A surface that mixes aromatic rings with charged side chains poses a double problem: a binder has to cover the greasy parts without stranding the charges away from water. Our target, a bacterial DUF2442 domain-containing protein, offers such a site, with tyrosines set among lysines and arginines. The binder is an antibody Fv, made of heavy and light variable domains.

Target sequence: MDITHVEAIANHRLRVTFREHGSKIFDLRPYLGKGIFKELKNERYFRKVRIVRGGIEWPHQQDLSAETLYYRSVPLR

Starting design: VH: QVQLQESGPGLVEPSGTLSLTCAVSGGSLSKSQAWTWVRQTPGTGLEWIGEIDHLEVPLYNPSLKSRVTISVDKSKNQFSLKLSSVIAADTAAYYCARFQALYRAFDYWGQGTLVTVSS VL: DIQMTQSPSSLSASVGDRVSITCRASQNIGSYLNWYQQKPGKAPKLLINAASRLQSGVPSRVSGSGSGTDFTLTISSLQSEDFATYYCQQSYDLLLTFGQGTKVEIK

Co-folded model of the target and the binder:
Amino acid sequence: MDITHVEAIANHRLRVTFREHGSKIFDLRPYLGKGIFKELKNERYFRKVRIVRGGIEWPHQQDLSAETLYYRSVPLR
Amino acid sequence: QVQLQESGPGLVEPSGTLSLTCAVSGGSLSKSQAWTWVRQTPGTGLEWIGEIDHLEVPLYNPSLKSRVTISVDKSKNQFSLKLSSVIAADTAAYYCARFQALYRAFDYWGQGTLVTVSS
Amino acid sequence: DIQMTQSPSSLSASVGDRVSITCRASQNIGSYLNWYQQKPGKAPKLLINAASRLQSGVPSRVSGSGSGTDFTLTISSLQSEDFATYYCQQSYDLLLTFGQGTKVEIK
Repeated sequence: MDITHVEAIANHRLRVTFREHGSKIFDLRPYLGKGIFKELKNERYFRKVRIVRGGIEWPHQQDLSAETLYYRSVPLR
Repeated sequence: QVQLQESGPGLVEPSGTLSLTCAVSGGSLSKSQAWTWVRQTPGTGLEWIGEIDHLEVPLYNPSLKSRVTISVDKSKNQFSLKLSSVIAADTAAYYCARFQALYRAFDYWGQGTLVTVSS
Repeated sequence: DIQMTQSPSSLSASVGDRVSITCRASQNIGSYLNWYQQKPGKAPKLLINAASRLQSGVPSRVSGSGSGTDFTLTISSLQSEDFATYYCQQSYDLLLTFGQGTKVEIK
């Protein structure tokens, strides 16, 4: 699972592009009640997402694996 | 290998709460997996109820979302289903299963347990 | 919701027969289609994922094909252990949905 692009979009969603599977939409809202993920409720902080080896990460070490992003995302319409 | 076993009352009164537990042995949930509840009736066939991932984040079938809760007890390696306000149409065989994202499929299933909503 | 429609609902066949079961999705699901076998009183068993990828321990007489909206499960030479109900299931959407099943009975 190689991620080539990640973009924060409205309503705490991510547009994630996979090398072999195209772009998908990941909804982060179900995660916002869980531990350190609560900080992502802040939209300015949420936009600081970046690609790392094996997934994505925010500055205070919130992370999601590429596997989670892949299987819980929906294809772009 | 991984084994799943459903348990819980087989009879529930109308408007009551259906409550089931799935005991898991032979493994724990990886980042690519989710614990899942599926039910089956002769009339409606197989229906996905919902799942819970390794971060304990649930996703539910929208048709059931207002009535369903899935949770995990990591100390017992178990996960549970609660379905509130049950009606006769909730009578079904209930299965727990593992969703494997690498296959995008259910690779292990429990034996199933019949739950009847008394009329 | 993505609706999955199987055909036929049931069929009768003899040992040695070639059997085909079809599954149609209400929208394009790529190759995100699984097949399960279920015998009476038992849980479903995964046979095929990704439309055509045979699971370990499944005999080579079982195969899957198709993409987009139309999919087929084929048993090239039916054996006694193949009499069961078969279900397709899409894994394209987060809301996972199953076909209504196809019962394969002995003639």

Numbering runs sequentially along each chain rather than following an antibody scheme. Every structure and effect here is a model's prediction, plausible but unverified by experiment. Each mutant is built on the running best and compared with it.

## Mutant 1: a shorter acid

What happens if we change heavy glutamate 51 to aspartate, in CDR-H2?

Result: The mutation is predicted to be tolerated. Both acids form a salt bridge with target Arg72, so the shorter one evidently still reaches. New hydrogen bonds elsewhere bring no net benefit, and Glu51 stays.

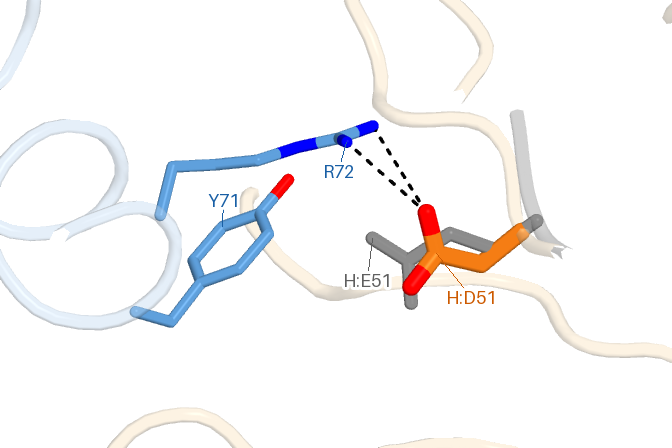
Heavy glutamate 51 to aspartate beside target Tyr71 and Arg72, with the old side chain gray, the new one orange and the target blue. Throughout, dashed lines are the polar contacts of just the one model drawn; a bond that most other predictions lack is treated as absent in the text.

## Mutant 2: acid to amide

How does heavy aspartate 53 to asparagine, in the same loop, fare?

Result: Predicted affinity falls sharply. Asp53 hydrogen-bonds to target Tyr31 and lies against Arg72, forming a salt bridge. With asparagine, the model cannot place the antibody reliably. The two residues are nearly the same shape, which points to the lost charge.

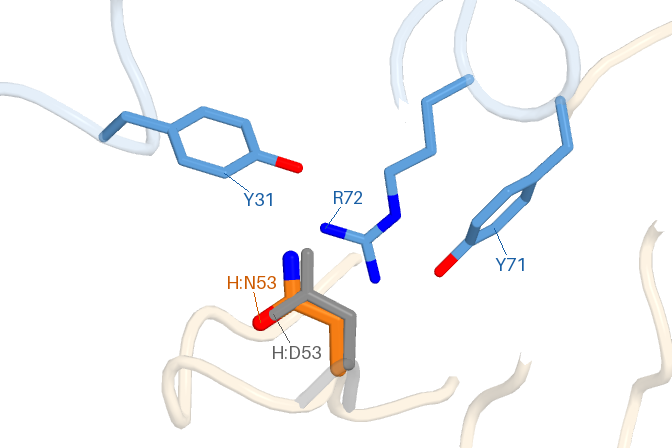
Heavy aspartate 53 to asparagine, overlaid on the earlier design's pose, with target Tyr31, Tyr71 and Arg72.

## Mutant 3: a ring in CDR-H3

What does heavy leucine 102 to phenylalanine do?

Result: Predicted affinity is essentially unchanged. Leucine has no consistent contact here, and the ring only grazes target Met1 and Tyr70, probably burying too little surface to matter. Leu102 remains.

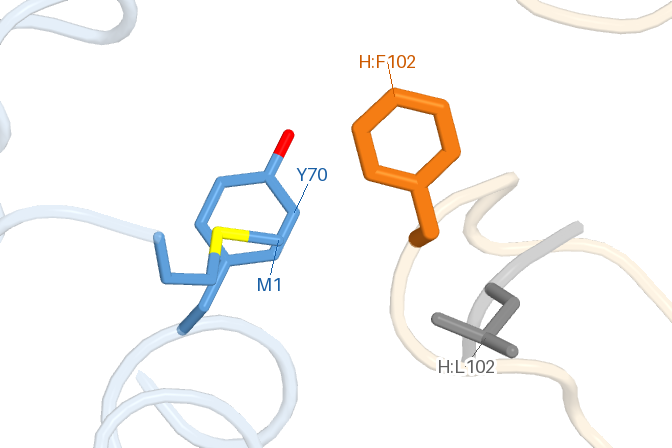
Heavy leucine 102 to phenylalanine, near target Met1 and Tyr70.

## Mutant 4: an imidazole

What about heavy aspartate 53 to histidine?

Result: The predicted effect is strongly negative, and no dependable binding mode emerges. Histidine can form hydrogen bonds, but it offers target Arg72 no negative charge.

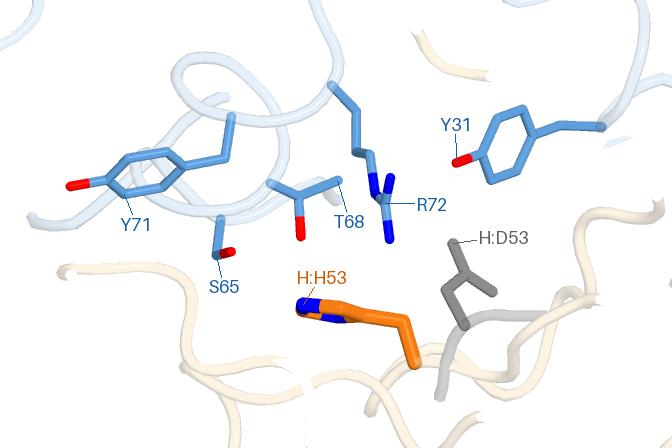
Heavy aspartate 53 to histidine, among target Tyr31, Thr68, Tyr71 and Arg72.

## Mutant 5: a branch in CDR-H1

Does heavy alanine 34 to valine make a difference?

Result: The predicted effect is neutral. Valine rests against target Tyr71, which alanine only brushes, but the added contact brings no clear gain. We keep alanine.

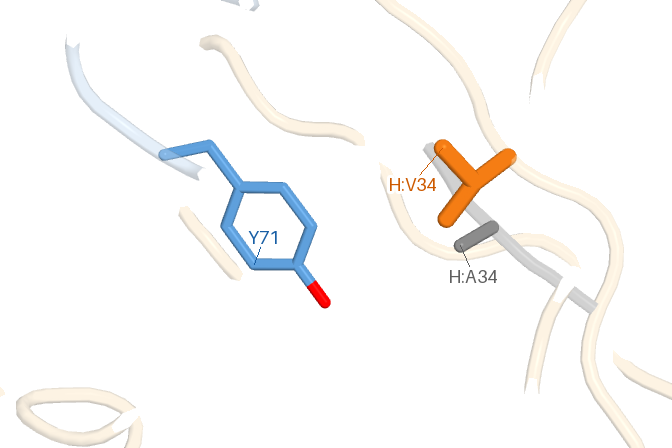
Heavy alanine 34 to valine, next to target Tyr71.

## Mutant 6: a phenol

Where does heavy aspartate 53 to tyrosine take us?

Result: It is predicted to be severely damaging. A ring can in principle stack on an arginine, but the complex becomes too uncertain to show any such substitute for the salt bridge to target Arg72.

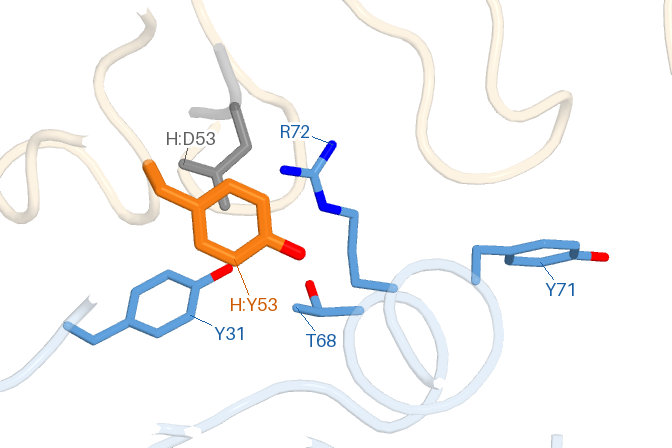
Heavy aspartate 53 to tyrosine, with target Tyr31, Tyr71 and Arg72.

## Mutant 7: acid to hydrocarbon

And heavy aspartate 53 to isoleucine?

Result: Predicted affinity is far lower, again without a trustworthy pose. Isoleucine can supply neither the hydrogen bond nor the salt bridge. These replacements differ widely in shape but all lack the carboxylate, the likeliest common cause. The starting design remains the running best.

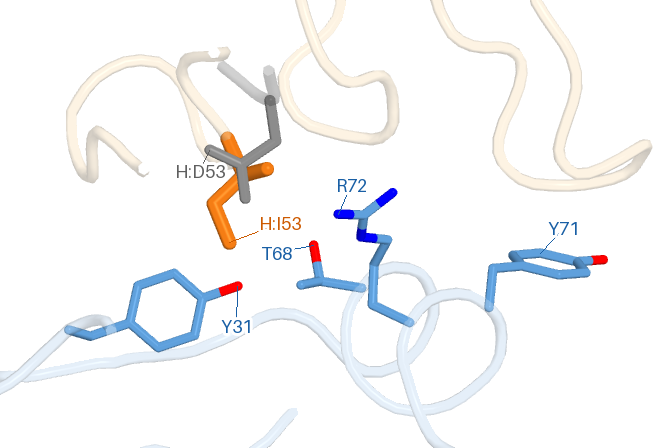
Heavy aspartate 53 to isoleucine, with target Tyr31, Tyr71 and Arg72.

## Mutant 8: a ring in CDR-H1

What follows from heavy glutamine 33 to tyrosine?

Result: Predicted affinity rises, making this the running best. Glutamine hardly reaches target Tyr71, whereas Tyr33 hydrogen-bonds to it through its own backbone. The ring may therefore act indirectly, by settling the loop in a useful position.

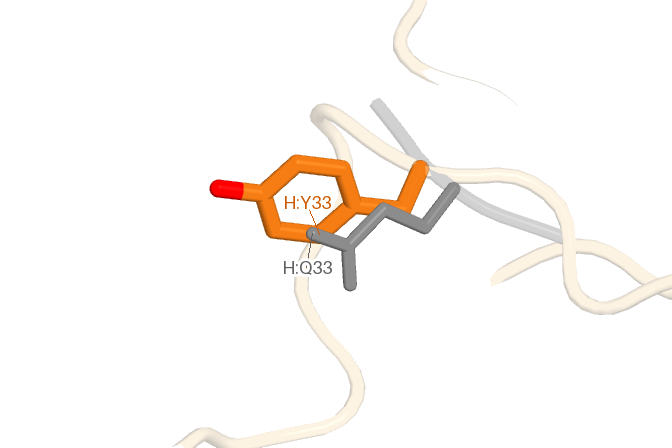
Heavy glutamine 33 to tyrosine, with no target residue close enough to draw.

## Mutant 9: a charge in CDR-H3

How does the design respond to heavy glutamine 100 to lysine?

Result: The mutation is predicted to be advantageous, and it joins Tyr33 in the running best. Neither glutamine nor lysine touches the target consistently, so the contacts leave this gain unexplained.

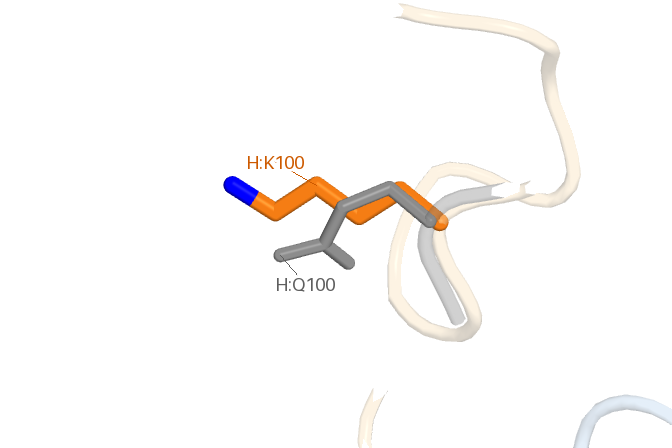
Heavy glutamine 100 to lysine, with no target residue near enough to show.

## Mutant 10: smaller and more polar

What comes of heavy leucine 55 to threonine, in CDR-H2?

Result: Predicted affinity decreases steeply. In the running best, leucine nestles against target Tyr31 and Phe37; with threonine, the docking is uncertain. A short, polar side chain probably covers these rings poorly.

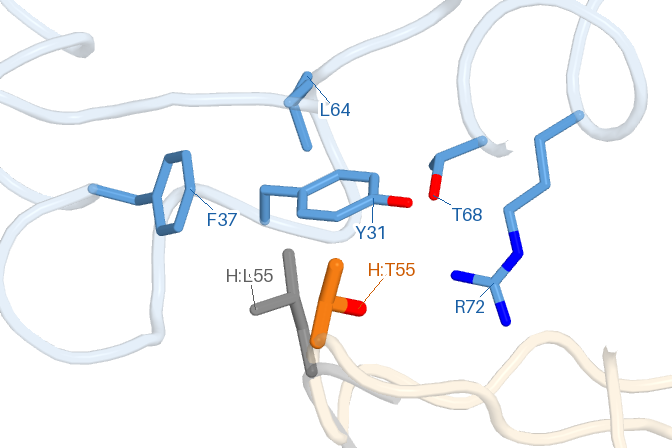
Heavy leucine 55 to threonine, facing target Tyr31, Phe37 and Leu64.

## Mutant 11: a polar ring

What if we change heavy alanine 101 to histidine, in CDR-H3?

Result: The predicted effect is large and negative. Alanine's methyl group sits against target Glu67 and Tyr71, while histidine yields no reliable complex. A rigid ring may not fit there.

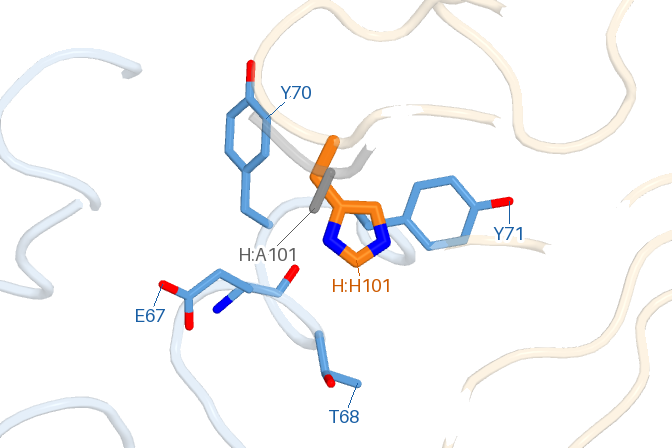
Heavy alanine 101 to histidine, beside target Glu67, Thr68, Tyr70 and Tyr71.

## Mutant 12: a branched chain

How does heavy alanine 101 to isoleucine compare?

Result: This one is predicted to be tolerated. Isoleucine keeps the contacts with target Glu67 and Tyr71, so the position accepts some bulk. Neighbors adjust: heavy Lys31 gains a salt bridge to target Asp63, while heavy Ala34 loses touch with target Tyr71. With no net gain, alanine stays.

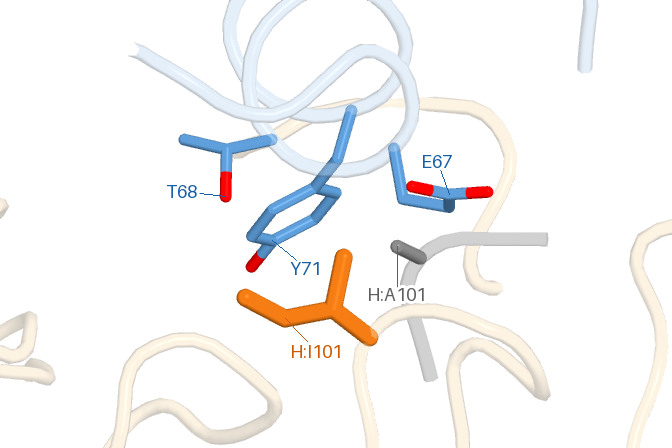
Heavy alanine 101 to isoleucine, beside target Glu67, Thr68 and Tyr71.

## Mutant 13: a nonpolar ring

And what of heavy alanine 101 to phenylalanine?

Result: Predicted affinity falls a long way, and the model finds no convincing pose. Polar and nonpolar rings both fare badly where isoleucine fits, suggesting that shape is the constraint beside target Glu67 and Tyr71.

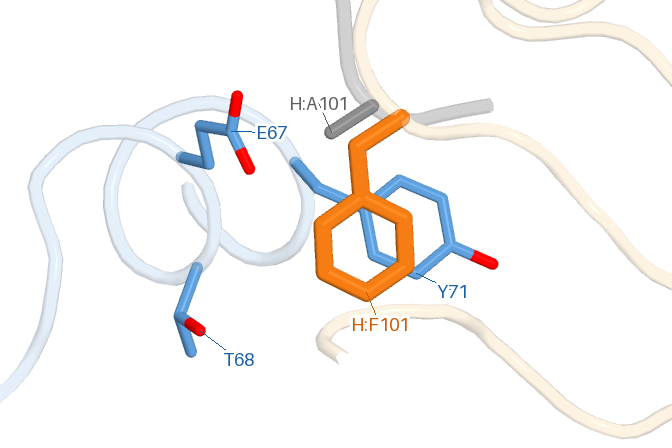
Heavy alanine 101 to phenylalanine, beside target Glu67, Thr68 and Tyr71.

## Mutant 14: one base for another

Does heavy arginine 104 to lysine, in CDR-H3, matter?

Result: Predicted affinity increases, and this becomes the running best. Arginine touches target Tyr70 and hydrogen-bonds to its backbone, but also sits near the like-charged target Lys24. Lysine gives up that bond, lies against Tyr70 and Tyr71, and avoids the close approach to Lys24. Reduced repulsion is a plausible explanation.

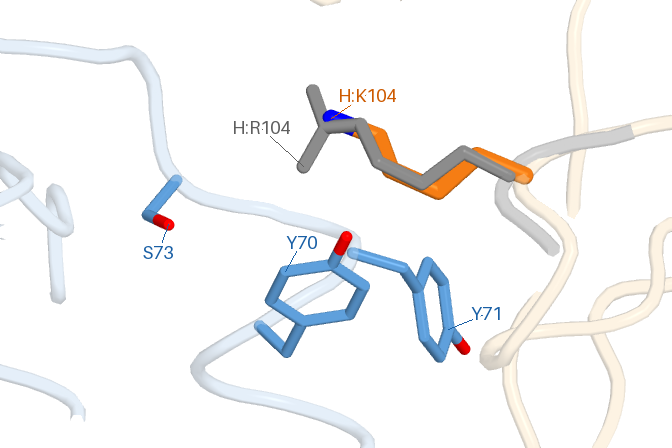
Heavy arginine 104 to lysine, with target Tyr70, Tyr71 and Ser73.

## Mutant 15: aromatic to aliphatic

What is the effect of heavy phenylalanine 99 to isoleucine, in CDR-H3?

Result: Predicted affinity is lower, so Phe99 stays. Both side chains meet target Tyr71, but the surroundings shift. Heavy Leu102 picks up target Tyr70 as heavy Lys104 loses it, heavy Leu55 leaves target Phe37, and light Tyr32 loses its hydrogen bond to target Lys24. In this background, the ring may help position its neighbors.

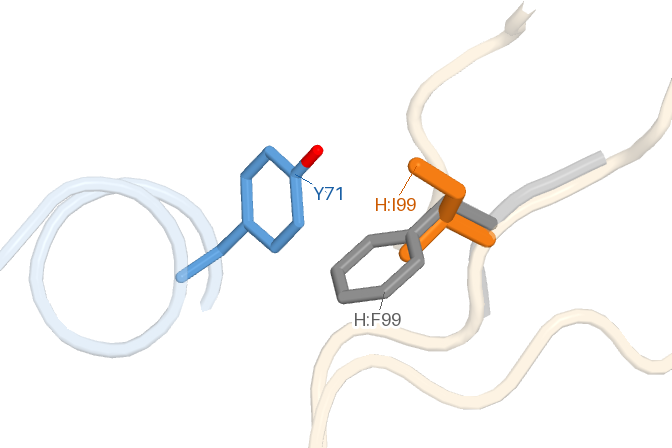
Heavy phenylalanine 99 to isoleucine, next to target Tyr71.

## Mutant 16: a flexible chain

What do we get from heavy leucine 55 to methionine?

Result: Predicted affinity holds about level, and leucine is retained. Methionine covers target Tyr31 and Phe37 and also reaches Leu64. Set beside threonine, this suggests that the position needs a sizeable hydrophobic side chain.

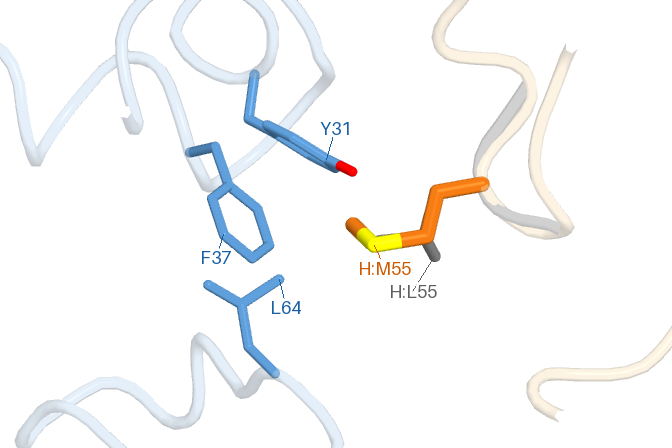
Heavy leucine 55 to methionine, facing target Tyr31, Phe37 and Leu64.

## Mutant 17: both chains at once

What happens when we combine heavy serine 32 to lysine, heavy phenylalanine 99 to isoleucine and light tyrosine 92 to arginine?

Result: The predicted effect is positive, and all three enter the running best. In CDR-H1, Lys32 lies against target Glu67, where serine had no lasting contact. Ile99 lacks the contact phenylalanine made with target Tyr71. In CDR-L3, Arg92 keeps tyrosine's packing against target Pro75 and its hydrogen bond to the Arg77 backbone, and adds one to the Pro75 backbone.

No single mutation can take the credit. Ile99 alone was predicted to be damaging, so its partners may either outweigh that cost or change it.

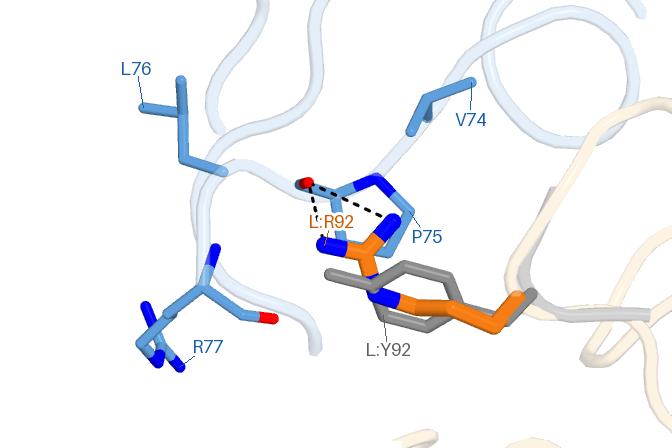
Light tyrosine 92 to arginine, alongside target Val74, Pro75, Leu76 and Arg77.

## The overall best

Mutant 17 is the best design, with a confidently modelled interface and much higher predicted affinity than the start. It carries heavy Lys32, Tyr33, Ile99, Lys100 and Lys104, plus light Arg92.

Final design: VH: QVQLQESGPGLVEPSGTLSLTCAVSGGSLSKKYAWTWVRQTPGTGLEWIGEIDHLEVPLYNPSLKSRVTISVDKSKNQFSLKLSSVIAADTAAYYCARIKALYKAFDYWGQGTLVTVSS VL: DIQMTQSPSSLSASVGDRVSITCRASQNIGSYLNWYQQKPGKAPKLLINAASRLQSGVPSRVSGSGSGTDFTLTISSLQSEDFATYYCQQSRDLLLTFGQGTKVEIK

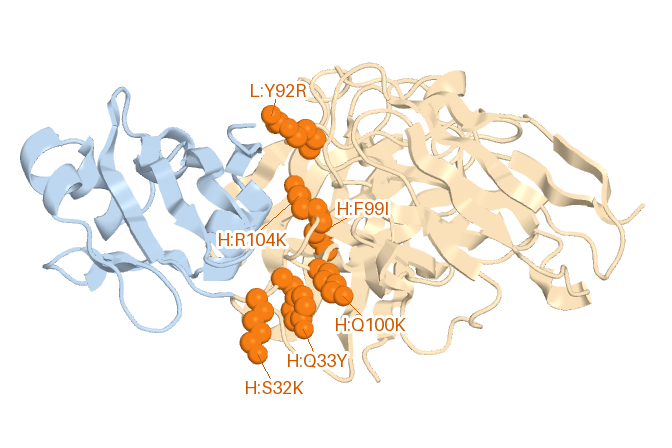
The final complex, with the target pale blue, the binder pale orange and side chains that differ from the start as orange spheres.

## What this target wants

The predictions favor acids around target Arg72: aspartate at heavy 53, and either glutamate or aspartate at heavy 51. They favor leucine or methionine at heavy 55 to cover target Tyr31 and Phe37, and alanine or isoleucine at heavy 101, beside target Glu67.

Along target Tyr70 and Tyr71, the model prefers tyrosine at heavy 33 and lysine at heavy 104. It also likes lysine at heavy 100, for reasons unseen. Heavy Lys32, heavy Ile99 and light Arg92 are supported only as a set. Heavy Val57, heavy Leu59 and light Leu94 add contacts around target Arg72 but were never varied.

The predictions argue against losing the charge at heavy 53, a small polar residue at heavy 55, rings at heavy 101, isoleucine at heavy 99 on its own, and probably a positive charge close to target Lys24.